Client: Here is the target, a NIPSNAP domain-containing protein from Sphingomonadaceae, or possibly one domain of it: MIVEERNYSFAPADIGPFLAIYEKEGVHIAKRVLGNLLGYFRTEIGPDLNEIVHLWGFEDLNDRAVRRQALWADPEWRAFAARCPSPVRQRNRLLMPTAWSPIR

And here is the starting design, an 87-residue minibinder: DDEDEDEEELKERLQELSQIYHQNQDFFGDNFSKIMKLAKKGAIDELFDLLMKNVDPEDKEVLKKFFKFIKEKDLDIYEFFHIVMGF

Folding the sequences together gives this model.
Amino acid sequence: MIVEERNYSFAPADIGPFLAIYEKEGVHIAKRVLGNLLGYFRTEIGPDLNEIVHLWGFEDLNDRAVRRQALWADPEWRAFAARCPSPVRQRNRLLMPTAWSPIR
Amino acid sequence: DDEDEDEEELKERLQELSQIYHQNQDFFGDNFSKIMKLAKKGAIDELFDLLMKNVDPEDKEVLKKFFKFIKEKDLDIYEFFHIVMGF
């Protein structure tokens, strides 16, 4: 399994609306198509209180590529995304778990 | 009209764009909203100029190839940018 960490930073006025529509609509689509949500967090204490961090598991890079293409071909996802505030910054990284990781 | 060959070329162009994005992620990530807005508007020349000024020199030829592909096939660049860097 590989793990993708995604980090989105929002304008202060946008993070609340983003999380609200994601909870109502986006999360069900994302979980169905991407398949393995490992965690989804907003920053409680840190350098950017308007940053969210979320983690997804995939079998490998090909599995990730196929699932992301399917996500953005999904008409419900596209409609949801068109209503979302855009992040002002984002980052991601792809991680290989160590042998002692409880997520592996 | 060979859709299988077009689909294989499409896959290769997406993989190349993904490599450029991750190689230059500080630039793409810090300018995420601006880049996606230009892609959504179809502002191909402005988007190309912005990316060419800011990507690593080693990625510039691949980036030219990608934009040539988009223009020649009259494709919606926003679709590619969603897959590579959308949430």
């Amino acid at each position: 399994m590989i793990v993708e960490e995604r980090n989105y930073s929002f304008a202060p006025a946008d993070i609340g609306p983003f999380l609200a529509i994601y909870e109502k609509e986006g999360v069900h689509i994302a979980k169905r198509v991407l398949g393995n949500l490992l965690g989804y967090f907003r920053t409680e204490i840190g350098p950017d209180l308007n940053e969210i961090v979320h983690l997804w598991g995939f079998e490998d890079l090909n599995d990730r590529a196929v699932r992301r293409q399917a996500l953005w071909a999904d008409p419900e996802w596209r409609a949801f995304a068109a209503r979302c505030p855009s992040p002002v910054r984002q980052r991601n990284r792809l991680l290989m778990p160590t042998a002692w990781s409880p997520i592996r | 009209d060979d859709e299988d060959e077009d689909e294989e070329e499409l896959k290769e162009r997406l993989q190349e764009l993904s490599q450029i994005y991750h190689q230059n992620q500080d630039f793409f990530g810090d300018n995420f909203s601006k880049i996606m807005k230009l892609a959504k508007k179809g502002a191909i020349d402005e988007l190309f100029d912005l990316l060419m000024k800011n990507v690593d020199p080693e990625d510039k030829e691949v980036l030219k190839k990608f934009f040539k592909f988009i223009k020649e096939k009259d494709l919606d660049i926003y679709e590619f940018f969603h897959i590579v860097m959308g949430f």

What does the site look like?

Consultant: The target's strands supply Arg6 and Tyr8, plus a stretch including Gln90, Arg91 and Asn92. Its helices add Phe18, Arg68, Gln69, Trp72, Trp77, Arg78 and Ala81, and a loop contributes Cys84 and Pro87. The binder's first helix lies against the stretch around Arg91, while its fourth helix and short tail meet the aromatic residues and nearby arginines. All structures and binding changes here are a model's predictions, not observations. Each round is compared with the parent sequence, meaning the best design so far.

Client: What happens with G86S?

Consultant: It underperforms in silico, so the parent sequence stays. Gly86, in the binder's tail, hydrogen-bonds through its backbone to the target's Arg6 and Arg68. The serine variant has no reliable pose to inspect. Glycine fits tight spaces and adopts backbone angles that other residues resist, so even a small side chain may disturb those bonds.

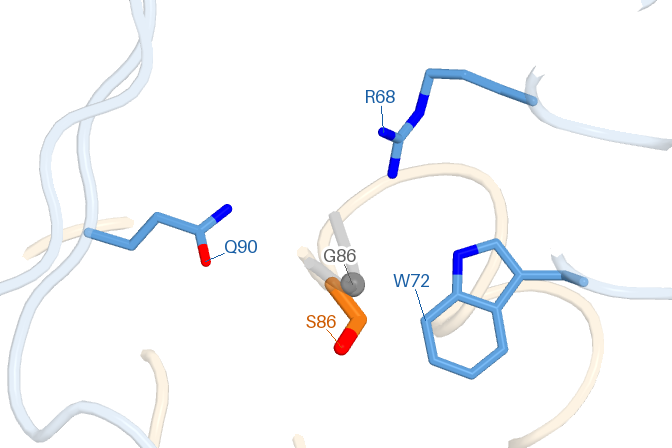
G86S beside the target's Arg68, Trp72 and Gln90, with the old side chain in gray, the new one in orange and target residues in blue. In every panel, a dashed line is a polar contact in that particular model; some don't hold up in repeat predictions, and the text doesn't count them.

Client: How about Q25F?

Consultant: That is predicted to weaken binding greatly, and it is dropped. Gln25, on the binder's first helix, rests against the target's Arg91 and Asn92 and hydrogen-bonds to the Asn92 backbone. The model cannot place the mutant with confidence. My inference is that a bulky ring with no polar group suits this exposed stretch of strand poorly.

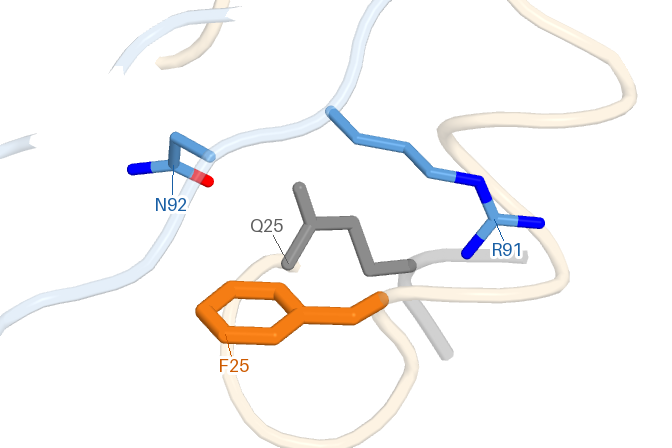
Q25F with the target's Arg91 and Asn92.

Client: What does F87Y do?

Consultant: It performs about the same in silico, so phenylalanine stays. The binder's last residue, Phe87, nestles among the target's Tyr8, Phe18, Trp77, Ala81, Cys84 and Pro87, a largely hydrophobic pocket. Tyrosine keeps those contacts, reaches Trp72, and adds hydrogen bonds from its backbone to Arg68 and from its hydroxyl to the backbone of the target's Pro85. The cost of taking a hydroxyl out of water may offset what the new bonds offer.

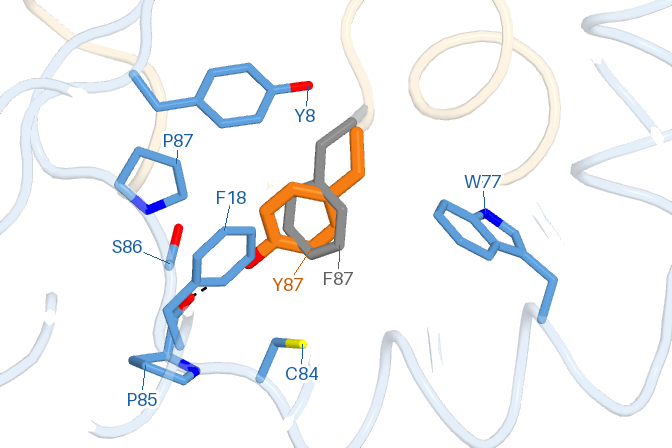
F87Y among target residues including Tyr8, Phe18, Trp77, Cys84 and Pro85.

Client: And H82Y+G86M?

Consultant: The pair underperforms badly in silico and is not kept. His82, on the binder's fourth helix, leans on the target's Trp72 and hydrogen-bonds to it through the backbone. Gly86 supplies the backbone bonds to the target's Arg6 and Arg68. Both replacements add bulk, so crowding is plausible, but with no trustworthy pose I cannot divide the loss between them.

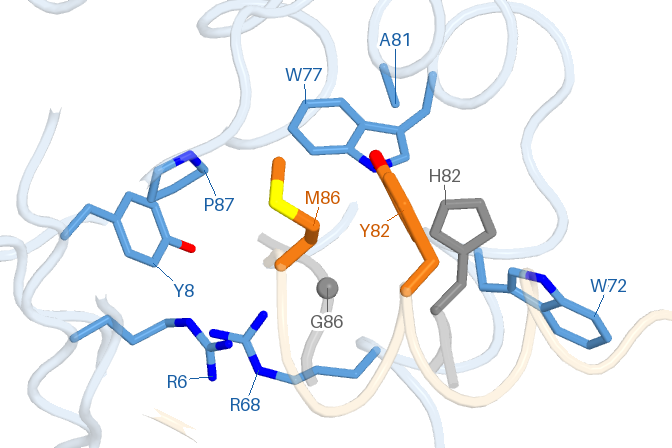
H82Y+G86M near the target's Arg6, Tyr8, Arg68, Trp72 and Trp77.

Client: What comes of Y21L+M85H?

Consultant: Predicted binding weakens sharply, and the parent sequence stands. Tyr21, on the binder's first helix, hydrogen-bonds to the target's Gln90 and Asn92, which a leucine side chain cannot do. The binder's Met85 also bonds to Gln90, through its backbone. Histidine could do that in principle, though its polar ring may pack differently. The variant's position is uncertain, and either mutation could be responsible.

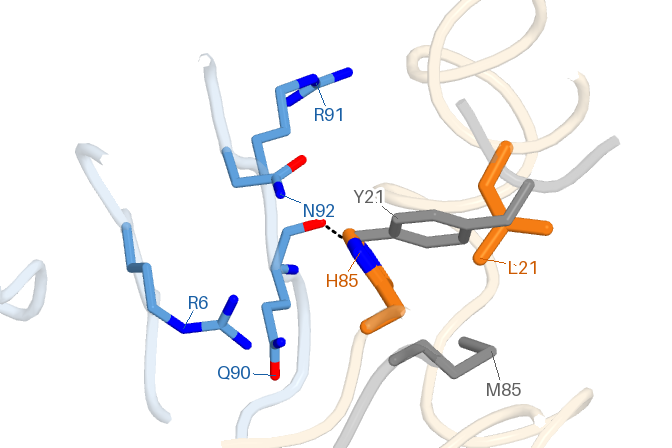
Y21L+M85H with the target's Arg6, Gln90, Arg91 and Asn92.

Client: How does G29D+D30E fare?

Consultant: It underperforms by a wide margin in silico, so neither mutation goes forward. Both sit on the binder's first helix. Gly29 makes a backbone-to-backbone hydrogen bond with the target's Gln90, and Asp30 forms a salt bridge with the target's Arg91. No dependable pose emerges for the mutant. Aspartate at 29 might obstruct the close approach of the backbones, while glutamate at 30 keeps the charge but changes its reach.

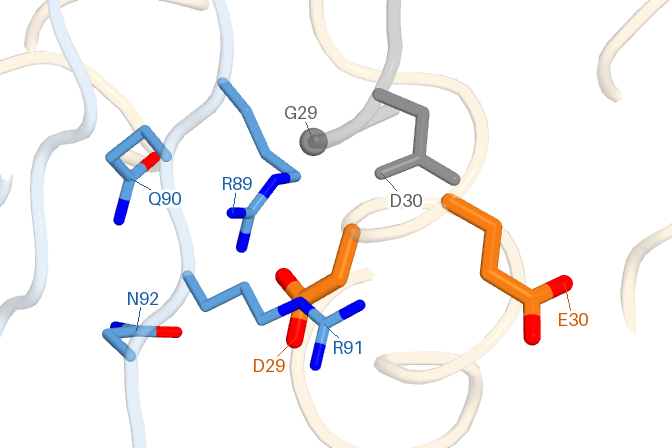
G29D+D30E beside the target's Arg89, Gln90, Arg91 and Asn92.

Client: What about G29W+S33A?

Consultant: This is predicted to weaken binding severely and is set aside. The binder's Ser33 only grazes the target's Ser86 and Pro87, whereas Gly29 sits close enough to bond to the Gln90 backbone. I suspect tryptophan has no room there, though the mutations come together and the resulting complex is too uncertain to confirm it.

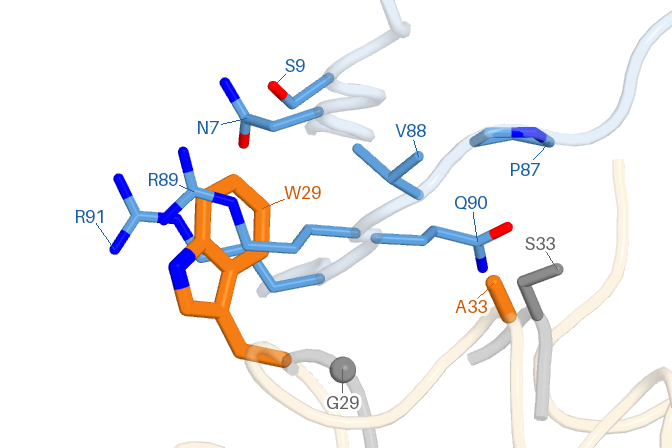
G29W+S33A near target residues including Pro87, Val88, Arg89 and Gln90.

Client: What is the effect of D30N?

Consultant: It underperforms in silico, and aspartate stays. Asparagine is nearly the same size but neutral, so it cannot reproduce the binder's salt bridge to the target's Arg91. The model settles on no convincing arrangement, but such a small substitution suggests that the negative charge itself matters.

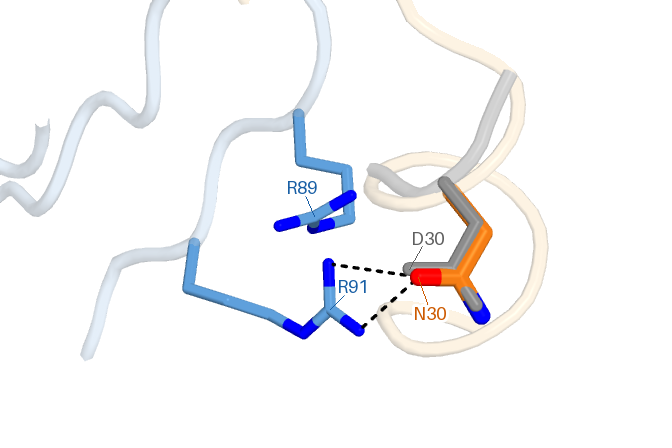
D30N with the target's Arg89 and Arg91.

Client: And H82Y by itself?

Consultant: Binding is predicted to weaken, though less than when G86M accompanies it, and the parent sequence is unchanged. The binder's His82 lies against the target's Trp72. Tyrosine might seem a natural partner for tryptophan, but its larger ring may shift the helix end and strain the backbone bond. That remains a guess, since its placement is unresolved.

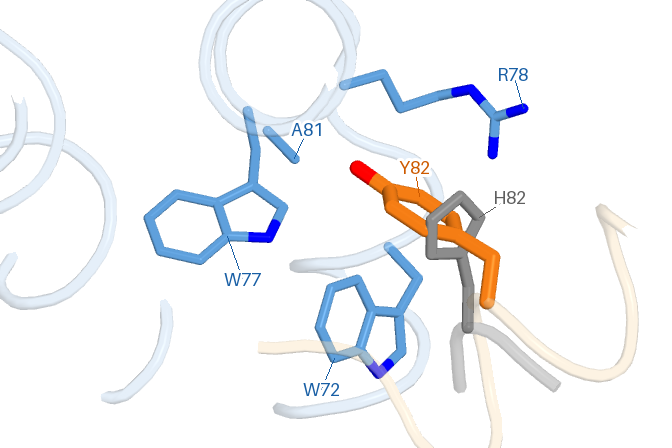
H82Y beside the target's Trp72, Trp77, Arg78 and Ala81.

Client: What happens with G29F+F87L?

Consultant: It underperforms heavily in silico and is discarded. Phenylalanine puts a ring where the binder's Gly29 meets the target's Gln90 backbone, and leucine puts a smaller hydrophobic group in the pocket that Phe87 fills. There is no credible pose to separate their effects. Still, every pair that replaces Gly29 so far fares very poorly, which casts suspicion on that position.

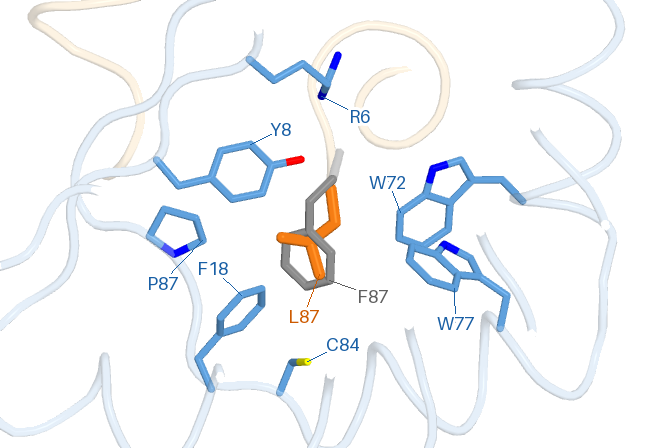
The F87L mutation of this pair, with target residues including Tyr8, Phe18, Trp72, Trp77 and Cys84.

Client: How does Q15V do?

Consultant: It outperforms in silico and becomes the parent sequence. Gln15, on the binder's first helix, has no consistent target contact, whereas valine packs against the target's Leu61. Nearby, the binder's Gln19 also meets Leu61, and its Ser18 hydrogen-bonds to the target's Arg64. The binder's His22 trades its bond to Asn92 for one to the target's Glu4, and Gln25 stops packing on Arg91. A small hydrophobic contact seems to help this part of the helix settle against the target.

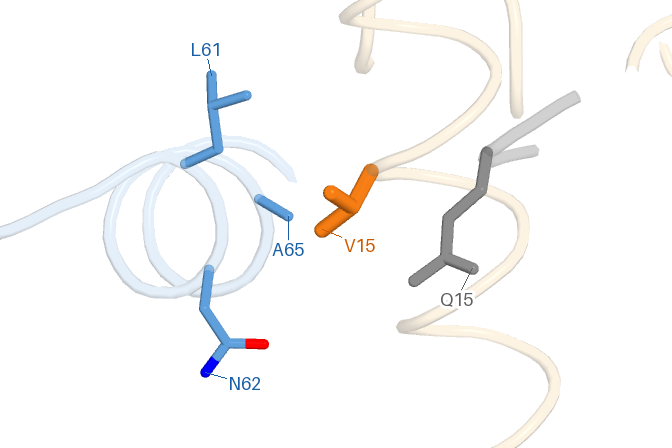
Q15V with the target's Leu61, Asn62 and Ala65.

Client: What about H82N+F87L?

Consultant: Together they are predicted to strengthen binding, and both join Val15 in the parent sequence. The binder's Asn82 keeps histidine's packing on the target's Trp72 and its backbone bonds to Arg68 and Trp72. Leu87 touches the same pocket residues as phenylalanine and keeps the backbone bond to Arg68 present in the parent sequence. The binder's Glu79 even loses its salt bridge to the target's Arg78, so the contacts do not explain the gain, and neither mutation can take the credit alone. Leucine is evidently acceptable here, which points further toward G29F as the trouble in the earlier pair.

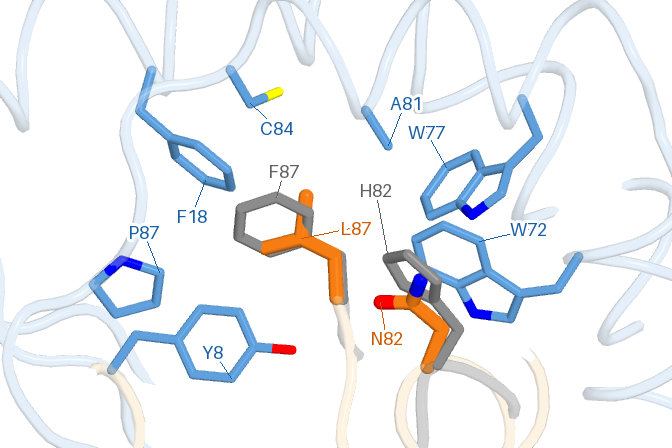
H82N+F87L among target residues including Tyr8, Phe18, Trp72, Trp77 and Ala81.

Client: What does F32Y+Y78A give?

Consultant: Predicted binding is essentially unchanged, so neither is adopted. Phe32, on the binder's first helix, packs against the target's Pro87 and Gln90. Tyrosine does likewise and adds a hydrogen bond to Gln90. Position 78, on the binder's fourth helix, has no lasting target contact as tyrosine or alanine. Meanwhile, the binder's Met85 loses a backbone bond to the target's Arg6, and Leu87 loses contact with Trp77, so gains and losses may cancel.

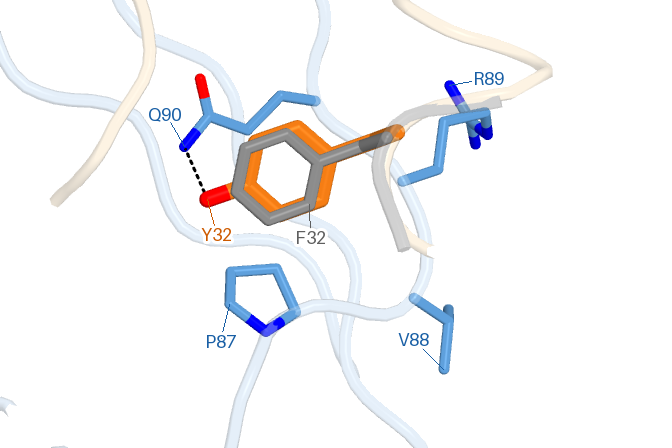
The F32Y mutation of this pair, with the target's Pro87, Val88, Arg89 and Gln90.

Client: And K11N?

Consultant: It comes out level in silico, and lysine stays. Lys11, on the binder's first helix, just brushes the target's Val66, while asparagine hydrogen-bonds to the target's Gln69. A bond at the rim of an interface competes with water, which may be why it brings no clear benefit.

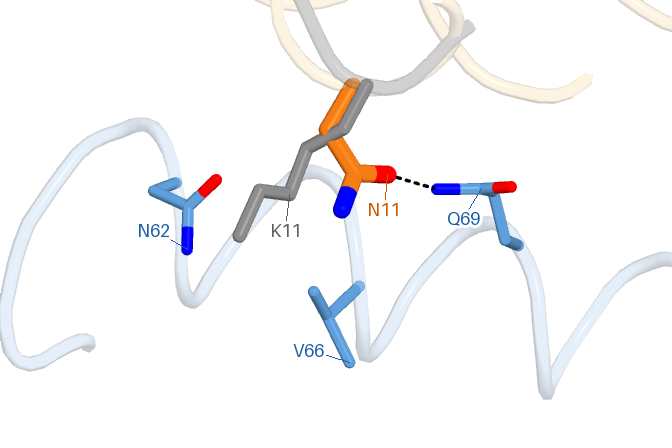
K11N near the target's Asn62, Val66 and Gln69.

Client: How about H22L+Q25N?

Consultant: The pair outperforms in silico, and both mutations enter the parent sequence. The binder's His22 hydrogen-bonds to the target's Glu4 and packs against Arg93 and Leu94, whereas leucine only skims Glu4, Leu61 and Leu94. The binder's Gln25 packs on the target's Asn92 and bonds to its backbone, whereas asparagine makes only light contact with Gln90, Arg91 and Asn92. These sparser contacts do not account for the improvement. They do suggest that the Gln25 hydrogen bond is dispensable, making bulk the likelier problem with Q25F.

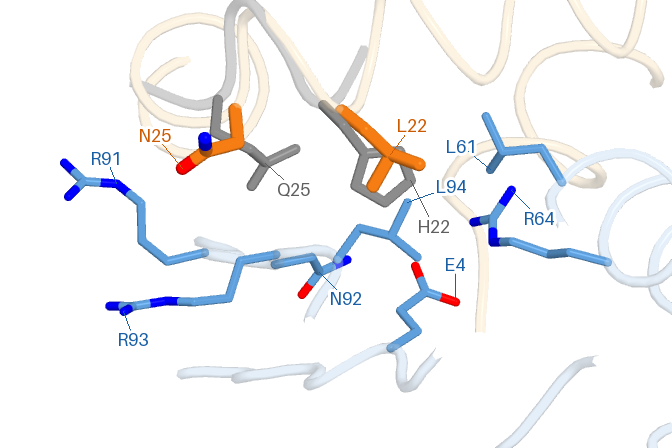
H22L+Q25N with target residues including Glu4, Leu61, Arg91, Asn92 and Leu94.

Client: What comes of D26E+F32Y?

Consultant: There is no clear change in predicted binding, so the parent sequence holds. Asp26, on the binder's first helix, packs against the target's Arg91 and forms a salt bridge with it, while the longer glutamate scarcely makes contact. The binder's Tyr32 packs on the target's Pro87 and Gln90 as phenylalanine does, this time without a hydrogen bond. The binder's Leu22 gains packing on the target's Asn92 and Arg93, and Leu87 loses it on Trp77, so the shifts may balance.

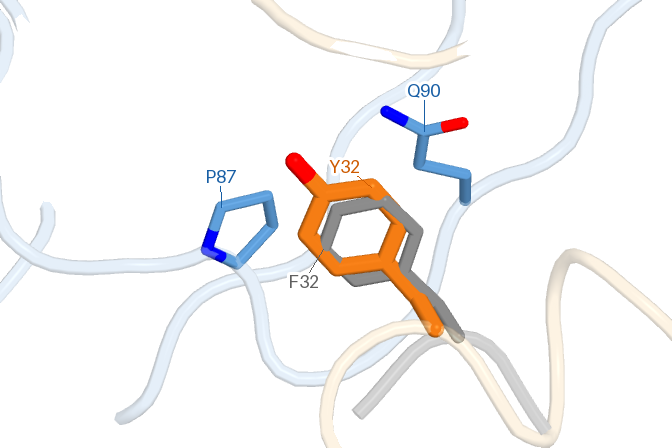
The F32Y mutation of this pair, beside the target's Pro87 and Gln90.

Client: Which design is best overall?

Consultant: The one carrying Q15V+H22L+Q25N+H82N+F87L. It far outperforms the start in silico and has a confidently predicted interface: DDEDEDEEELKERLVELSQIYLQNNDFFGDNFSKIMKLAKKGAIDELFDLLMKNVDPEDKEVLKKFFKFIKEKDLDIYEFFNIVMGL

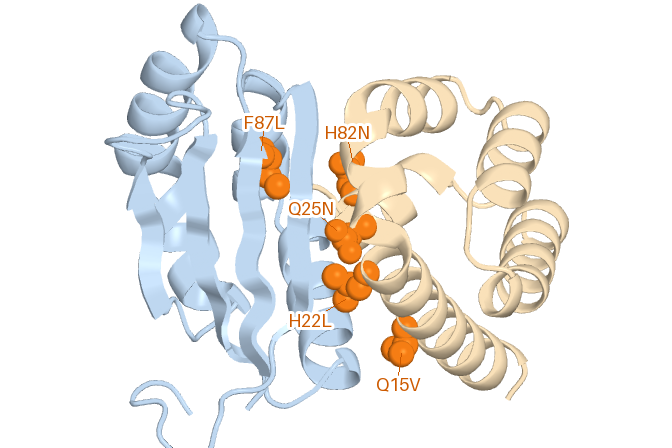
The final complex, with the target in pale blue, the binder in pale orange and side chains that differ from the start as orange spheres.

Client: So what does this target want from a binder?

Consultant: The predictions favor two anchoring regions. On the binder's first helix, they favor Tyr21 bonding to the target's Gln90 and Asn92, Gly29 against the Gln90 backbone, and acidic residues at 26 and 30 facing Arg91, especially aspartate at 30. An aromatic ring at 32 covers the target's Pro87. Further back, the binder's Leu14 packs on the target's Ala65 and Gln69, valine is favored at 15 near Leu61, and Leu22 with Asn25 is favored as a pair.

At the other end, binder residues 82 to 86 offer backbone hydrogen bonds to the target's Arg6, Arg64, Arg68, Trp72 and Gln90. The predictions favor glycine at 86 and a compact residue at 82, with asparagine there and leucine at 87 the best combination tried. Position 87 takes a hydrophobic side chain for the pocket lined by the target's Tyr8, Phe18 and Trp77.

They disfavor large rings at binder positions 25 and 82, neutralizing Asp30, replacing Gly86 and, on the evidence of paired mutations only, replacing Gly29 or changing Tyr21 and Met85 together. Extra hydrogen bonds alone bring no clear predicted gain.